# Mutating a minibinder against a Conexibacter hemerythrin domain

The target is a hemerythrin domain-containing protein from an unclassified Conexibacter, and the sequence used here may be just one domain of it.

Target sequence: MKRSAALAPLSRDHHHALVVASALTRAGEGTCRSSATLFADFIAEHEARHFAVEEALLFPMLPPGDRAESLRARVRADHEYLREQADALRHGRLEPTVELTASLGTRLRAHVQLEERELFPYIEQSLDAASLDRLGRQLEAGTSPA

Starting minibinder, 77 residues: QEEEEEEDYDDEDFIRRIDKLIYRLLKRMAKRERKDKGKGNDTDDFFVAFFRAILTVDSPDEMMDFIKKFARELAKQ

Predicted starting complex, target first:
Amino acid sequence: MKRSAALAPLSRDHHHALVVASALTRAGEGTCRSSATLFADFIAEHEARHFAVEEALLFPMLPPGDRAESLRARVRADHEYLREQADALRHGRLEPTVELTASLGTRLRAHVQLEERELFPYIEQSLDAASLDRLGRQLEAGTSPA
Amino acid sequence: QEEEEEEDYDDEDFIRRIDKLIYRLLKRMAKRERKDKGKGNDTDDFFVAFFRAILTVDSPDEMMDFIKKFARELAKQ
């Protein structure tokens, strides 16, 4: 599958998320606390660079209709869930267990796949070339590593 | 003009390859932890530091190479 140059920076961020998801799902009793820490720190950093950018720049680009509303709702629900779990871990409201880290890793992986398989193709299909190019320039500015 | 940098993107292939490498790496980390101390805190610090280093690499091929090289170094010890 070919990813547009406009959305490629977000897809590159997704490689990092998939590494974290794998560390979570492959964690055992001796590593589940460490993988939970990695997750919580990653989500805190990923929020400003990825989640917020998607909500600010991608969501407005979807055409009106039920499919767009469904995608926004599902993506936002994932962002809110992941954000809430990371916050709970950081503040001691959740204890890391192998079951928890497997669940978080599965959810994070599924979230990446929702964006790569449904959200991004729908955006690429919905925008003309000039609009996609403008979006790409905005995303490059918003997703550059500091 | 850089539109030719559209590349094949295959999240299934990436997931399959990275999971295999991470599974292998974590097995070797667990083996080394048993040798060193057996204290959870030391393993925790090393685990997080290593994965944070991987997350500074943007290229998926470079990530996988980094993981492979580190796993080989752990196997030599």

The site is mostly helical. One stretch of the target presents His15, His16, Leu18, Val19, Ser22, Ala23 and Arg26, and another presents Ser34, Thr37 and Leu38. The binder lays its first two helices across this surface, with the start of its third helix near the histidines. At one edge, a short binder strand meets the target's N-terminal strand, and acidic binder residues pair with the target's Lys2, Arg109 and Arg117.

Every structure and every effect on binding described here comes from computation, not from experiment. Each candidate is built on the best design so far and compared with it, and mutations always refer to the binder.

## 1. F14L

If F14L were made, binding to the target would probably be severely compromised. Phe14, in the binder's first helix, rests against the target's His15, Leu18 and Val19, whereas leucine keeps no stable contact there. The whole binder shifts. A couple of contacts form elsewhere, but its Asp8 loses the salt bridge to target Lys2, and its Tyr9 leaves Ser11 and His15.

Leucine is hydrophobic too, so the likely problem is shape: a broad ring can span three residues that a shorter, branched side chain cannot. Phe14 stays.

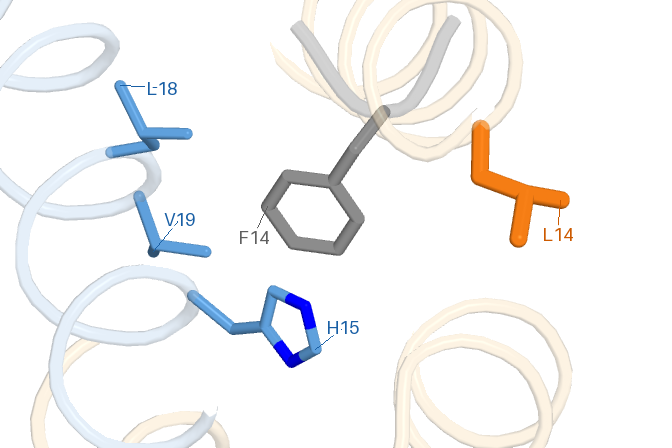
F14L beside target His15, Leu18 and Val19, with the old side chain in gray, the new one in orange and the target's residues in blue. Dashes in these pictures mark polar contacts in a single prediction; the discussion ignores those that don't recur across predictions.

## 2. D44L and F51V

Swapping in D44L and F51V is predicted to leave a much weaker binder. Both positions lie in the second helix. Asp44 hydrogen-bonds to target Ser34, and leucine can only lean against that serine. Phe51 bridges target Val19, Ala23 and Leu38, while valine reaches only Leu38.

The candidate thus gives up both a polar bond and nonpolar coverage. Either could matter, and their shares cannot be separated. Neither mutation is kept.

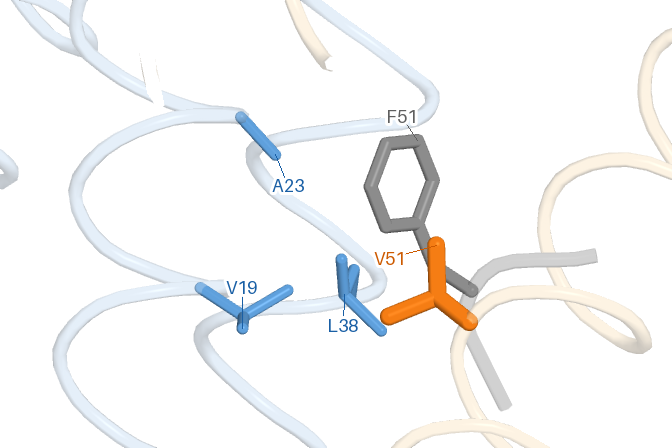
F51V with target Val19, Ala23 and Leu38.

## 3. Y9A and L55A

Y9A together with L55A probably makes a worse binder. Tyr9, in the binder's strand, forms a backbone hydrogen bond with target Met1 and sets its ring against Ser11, His15 and Glu116. Alanine holds none of these contacts, and the neighboring Asp8 loses its salt bridge to target Lys2.

In the second helix, Leu55 covers target His16, Val19 and Val20 and makes a backbone hydrogen bond to His16. Alanine merely grazes the histidine. Two parts of the interface are thinned at once, so the loss cannot be assigned to either, and both mutations are dropped.

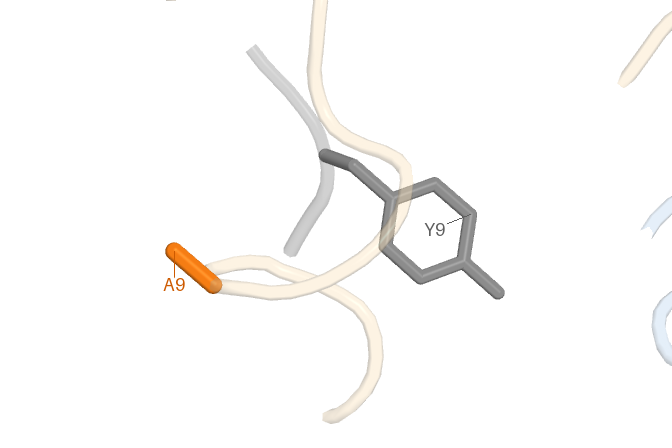
Y9A, with the old binder laid onto the new pose.

## 4. V48Q

With V48Q, binding would probably improve. Val48, in the second helix, sits against target Ser34 and Thr37, a small polar patch to which it cannot offer a side-chain hydrogen bond. Glutamine is longer and ends in an amide, and it hydrogen-bonds to the backbone of Ser34.

That bond plausibly outweighs the valine's packing and a contact lost between binder Ile22 and target Arg26. Where the target has backbone within reach, a polar side chain can suit it better than a greasy one. V48Q is carried forward in the new best design so far.

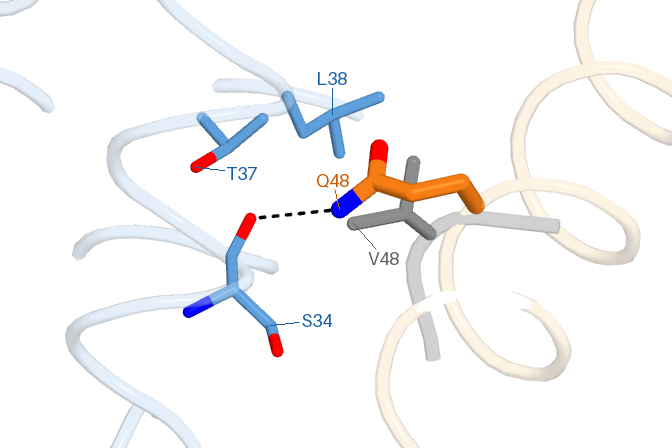
V48Q with target Ser34, Thr37 and Leu38.

## 5. L55Y

Introducing L55Y is expected to weaken binding. In the best design so far, Leu55 touches target His16 and Val20 and keeps its backbone hydrogen bond to His16. Tyrosine gives up all of these and lies against target Phe42 and His46 instead.

The larger, hydroxyl-tipped side chain appears to fit the leucine's place poorly, and its new aromatic neighbors do not make up the difference. Leu55 is retained.

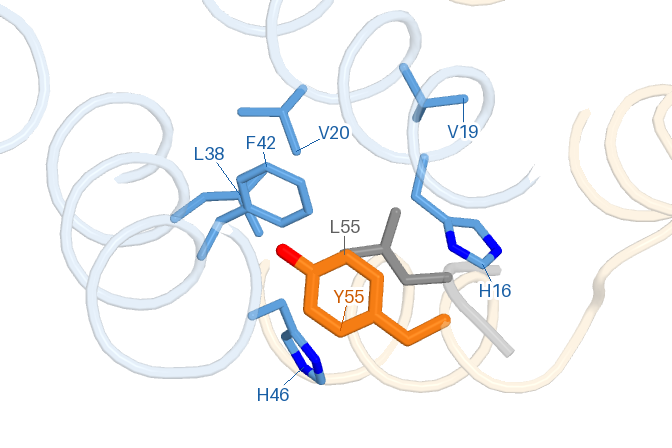
L55Y among target His16, Val19, Val20, Leu38, Phe42 and His46.

## 6. D11S and Y23E

D11S combined with Y23E likely gives a poorer binder. Both are in the first helix. Asp11 forms a salt bridge with target Arg117, and the neutral serine finds no lasting partner. Tyr23 lies against target Arg26; glutamate still touches that arginine but forms no salt bridge, despite its complementary charge. Nearby, binder Ile22 regains Arg26 while Leu26 loses Ala23.

The missing charge pair is a reasonable suspect, though removing the tyrosine ring could also contribute. The pair is set aside.

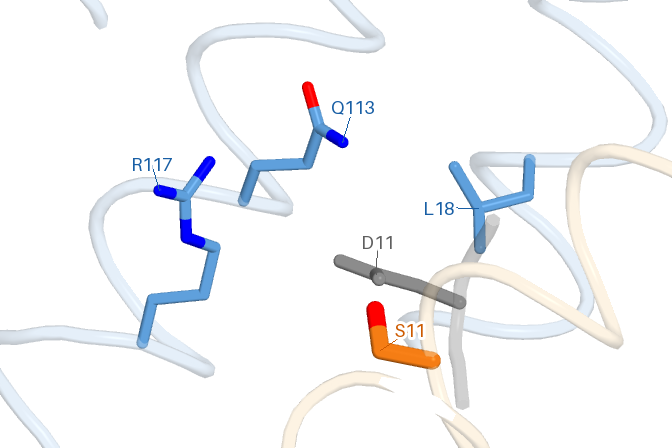
D11S with target Leu18, Gln113 and Arg117.

## 7. E33K

If E33K were made, binding would probably be about the same. Glu33, in the first helix, has no consistent contact with the target. Lysine reaches the backbone of Gly30, in a target loop, and makes a hydrogen bond.

A bond from a flexible side chain at the rim may be worth little more than the bonds to water that it replaces. The mutation is not adopted.

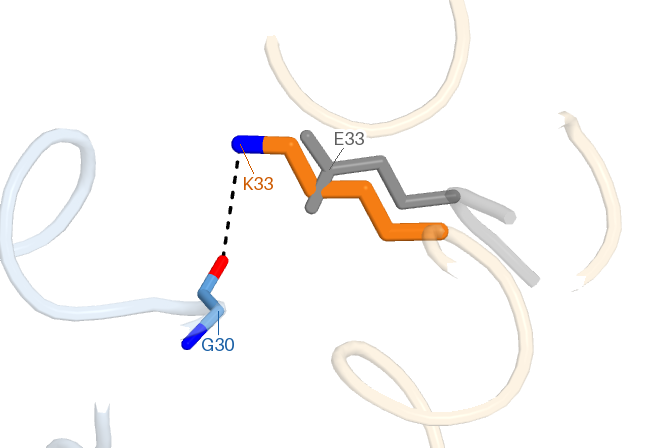
E33K near target Gly30.

## 8. I54L and V57M

Swapping in I54L and V57M is predicted to give a stronger binder. Locally, little changes. Position 54, in the second helix, only brushes target His16 and Val19 with either residue. Position 57, in the following loop, keeps its backbone hydrogen bond to His16.

The new contacts appear elsewhere. Binder Glu7 gains a backbone hydrogen bond with target Arg3 and a salt bridge with Arg12, and binder Ile22 meets Ala23. Replacing two beta-branched residues may let the binder settle differently, but the local contacts do not explain the gain, and neither mutation can be credited alone. Both join V48Q in the best design so far.

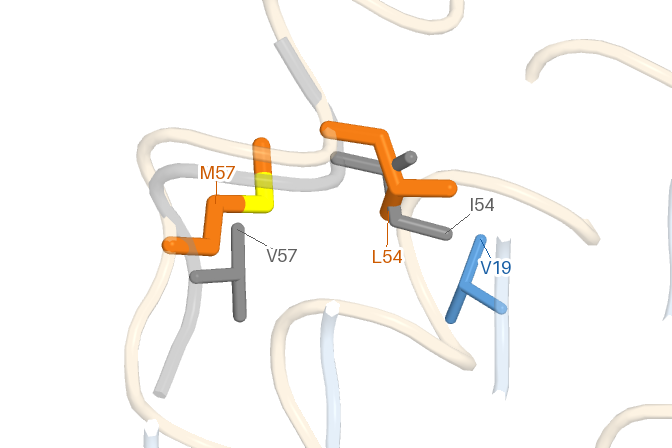
I54L and V57M, with target Val19.

## 9. E33K on the updated design

E33K, tried on this new background, is probably a neutral change. Here glutamate and lysine each just skim target Gly30, and the hydrogen bond seen earlier does not form. Reversing the charge has now made little predicted difference in two settings, which suggests that this position is peripheral. Glu33 remains.

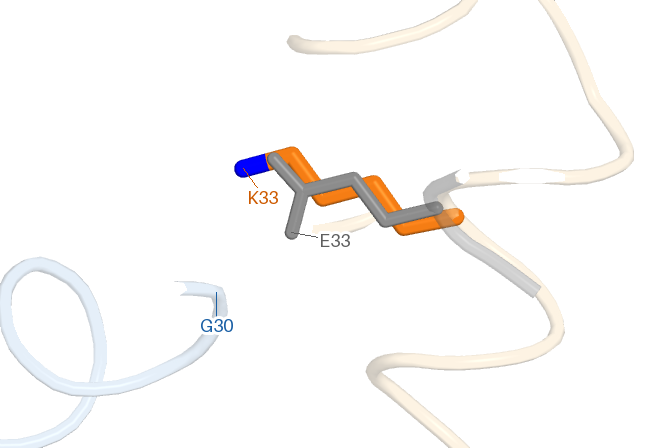
E33K and target Gly30 in the updated design.

## 10. R52K

Were R52K made, binding would probably be essentially untouched. In the starting design, Arg52 of the second helix forms a salt bridge with target Asp41, but in the best design so far it has no regular partner. Lysine has none either. The exchange preserves the charge and disturbs no contact, and it is not taken forward.

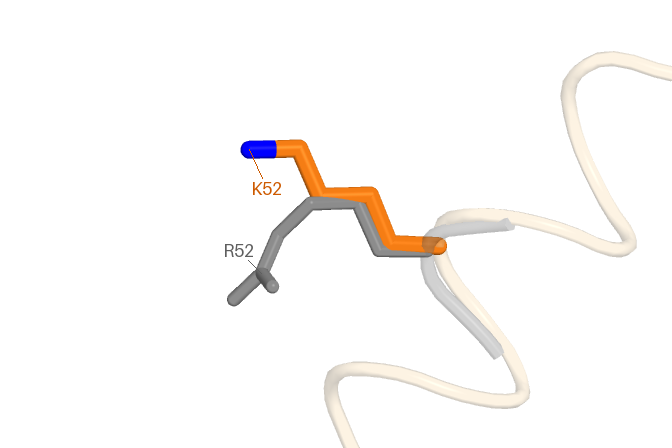
Close-up of R52K in the binder.

## 11. L55F

Substituting L55F is expected to leave an equally good binder. Phenylalanine keeps the leucine's contacts with target His16 and Val19 and adds Val20 and Phe42. In exchange, the backbone hydrogen bond to His16 disappears, binder Phe51 loses Ala23, and binder Met63 loses Val19.

Gains and losses seem to cancel. Since a plain ring is tolerated, size alone is unlikely to explain the tyrosine result in candidate 5, and the hydroxyl becomes a suspect. Leu55 stays in place.

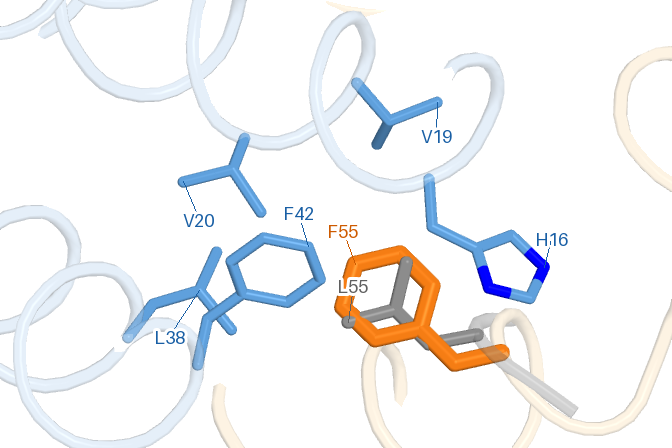
L55F among target His16, Val19, Val20, Leu38 and Phe42.

## 12. M63I

M63I probably yields a worse binder. Met63 extends from the third helix to rest on target His16 and Val19. Isoleucine makes only glancing contact with those residues and with His15, although binder Leu54 now engages Val19.

Methionine is long, unbranched and flexible, while isoleucine carries its bulk close to the backbone. Reach seems to be what this position needs, and Met63 is kept.

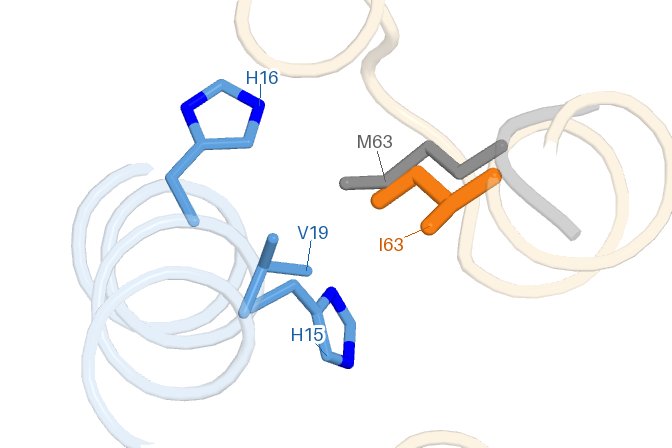
M63I with target His15, His16 and Val19.

## 13. L54F

If L54F were introduced, binding would probably suffer greatly. Leu54 is only lightly in touch with target His16 and Val19, and phenylalanine presses against both. At the same time, binder Leu55 and Met63 both lose Val19, while binder Asp58 picks up a contact with Arg12.

The ring probably crowds a space that its neighbors already fill well. More contact at one position need not mean a better interface overall. Leu54 is retained.

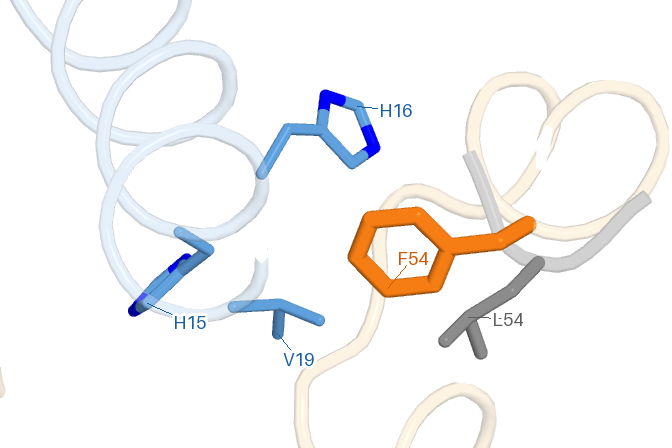
L54F with target His15, His16 and Val19.

## 14. E12Y and L55Y

Swapping in E12Y and L55Y is predicted to leave a weaker binder. In the first helix, tyrosine at position 12 still lies against target Arg117 but cannot keep the glutamate's salt bridge. Tyr55 this time preserves the backbone hydrogen bond to His16 and touches His16, Val20, Leu38 and Phe42. It loses Val19, as does binder Met63.

Several contacts form elsewhere, including a hydrogen bond from binder Asp11 to target Gln113, without offsetting the cost. The result agrees with candidate 5, but the lost salt bridge may share the blame. Neither mutation is kept.

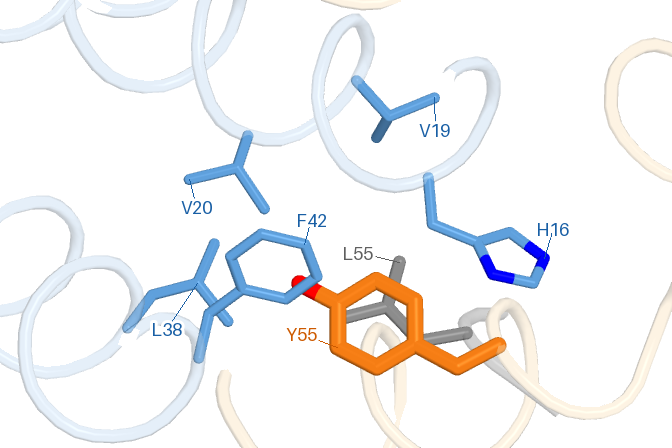
L55Y with target His16, Val19, Val20, Leu38 and Phe42.

## 15. I22V and D58E

I22V with D58E likely amounts to a neutral change. In the first helix, valine maintains the isoleucine's contacts with target Ser22 and Ala23, so the extra carbon appears dispensable. In the loop before the third helix, Asp58 hovers near target Arg12, His15 and His16, and glutamate stays just as loosely near the first two. The best design so far is unchanged.

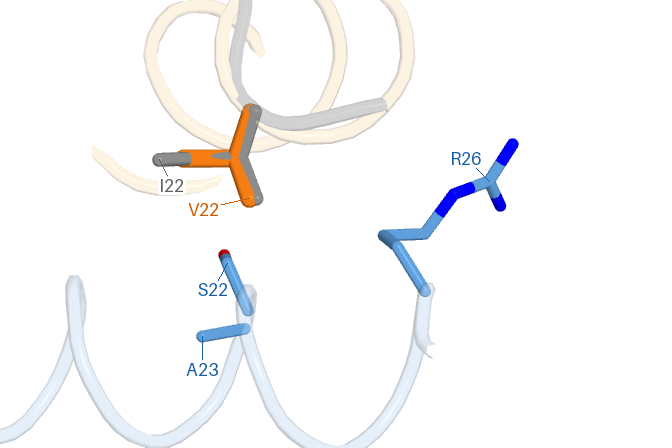
I22V with target Ser22, Ala23 and Arg26.

## 16. D58E

If D58E were made alone, binding would probably be much the same. The longer side chain now forms a salt bridge with target Arg12, which aspartate only approaches. That arginine already pairs with binder Glu7, and the new bridge is absent from candidate 15, so it may be too fleeting or redundant to help. Asp58 stays.

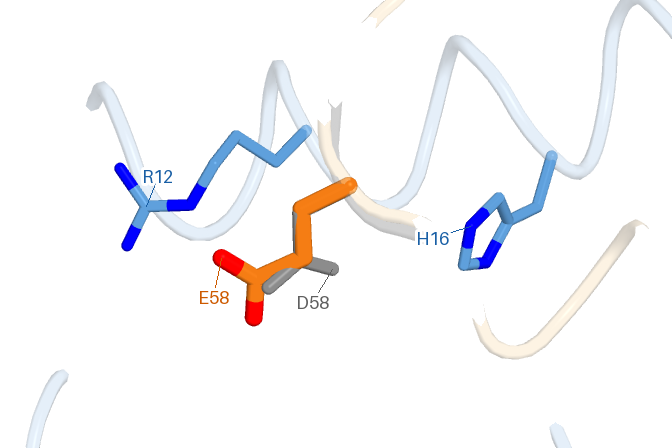
D58E with target Arg12 and His16.

## 17. F51L and P60D

Bringing in F51L and P60D is expected to weaken binding sharply. Like valine in candidate 2, leucine at position 51 keeps target Leu38 but loses Val19 and Ala23. At the start of the third helix, aspartate preserves the proline's contact with target His15 and adds a hydrogen bond to it.

Binder Arg52 regains its salt bridge to target Asp41, but the strand loosens: Glu7 loses its bonds to target Arg3 and Arg12, and Asp8 its bridge to Lys2. Both candidates that shrink Phe51 fare much worse, which points toward the ring, although each carries a second mutation. This pair is discarded.

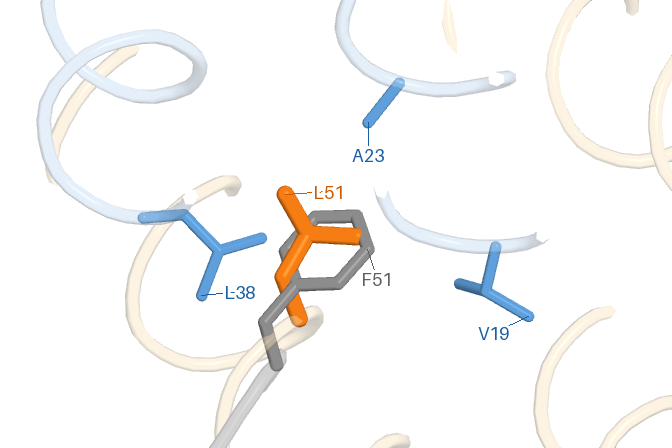
F51L with target Val19, Ala23 and Leu38.

## 18. E7R

E7R is probably neutral for binding. Glu7, in the binder's strand, makes a backbone hydrogen bond with target Arg3, touches Ala8 and forms a salt bridge with Arg12. Arginine keeps none of these, as might be expected of a positive charge among basic residues. Binder Tyr9 also trades target Ser11 for Met1.

The contacts do not explain why so much can go at so little cost, and they leave it doubtful that Glu7 accounts for the gain in candidate 8. The mutation is not adopted.

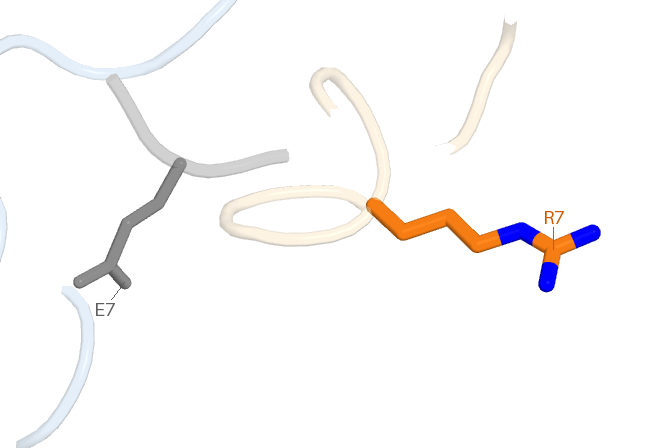
E7R, with the old binder laid onto the new pose.

## The resulting design

The best design overall is candidate 8, carrying V48Q, I54L and V57M. It is predicted to bind better than the starting design, and its interface is modelled with confidence.

Final sequence: QEEEEEEDYDDEDFIRRIDKLIYRLLKRMAKRERKDKGKGNDTDDFFQAFFRALLTMDSPDEMMDFIKKFARELAKQ

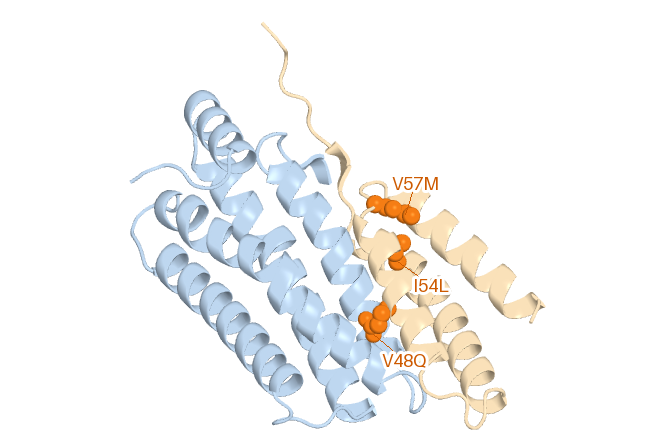
The whole final complex, with the target in pale blue, the binder in pale orange and the side chains that differ from the start as orange spheres.

## What this target wants from a binder

The predictions favor closely fitted hydrophobic side chains around the target's Val19 and its neighbors His15, His16, Leu18, Ala23 and Leu38. On the binder, that means phenylalanine at position 14 and probably at 51, the long reach of methionine at 63, and leucine or phenylalanine at 55. Leu54 and Met57 are favored as a pair. The changes to avoid are a smaller side chain at 14 or 51, isoleucine at 63, phenylalanine at 54 and tyrosine at 55.

Around this core, the predictions favor glutamine at position 48, where it can bond to the backbone of target Ser34. They also support keeping binder Asp44 beside that serine, Asp11 and Glu12 facing target Arg117, and Tyr9 on the strand, though these were changed only alongside other mutations.

Binder positions 7, 22, 33, 52 and 58 tolerate the substitutions tried, and an added hydrogen bond at 33 or salt bridge at 58 brings no predicted benefit. Such additions at the rim appear to matter less than preserving the fit around the target's Val19.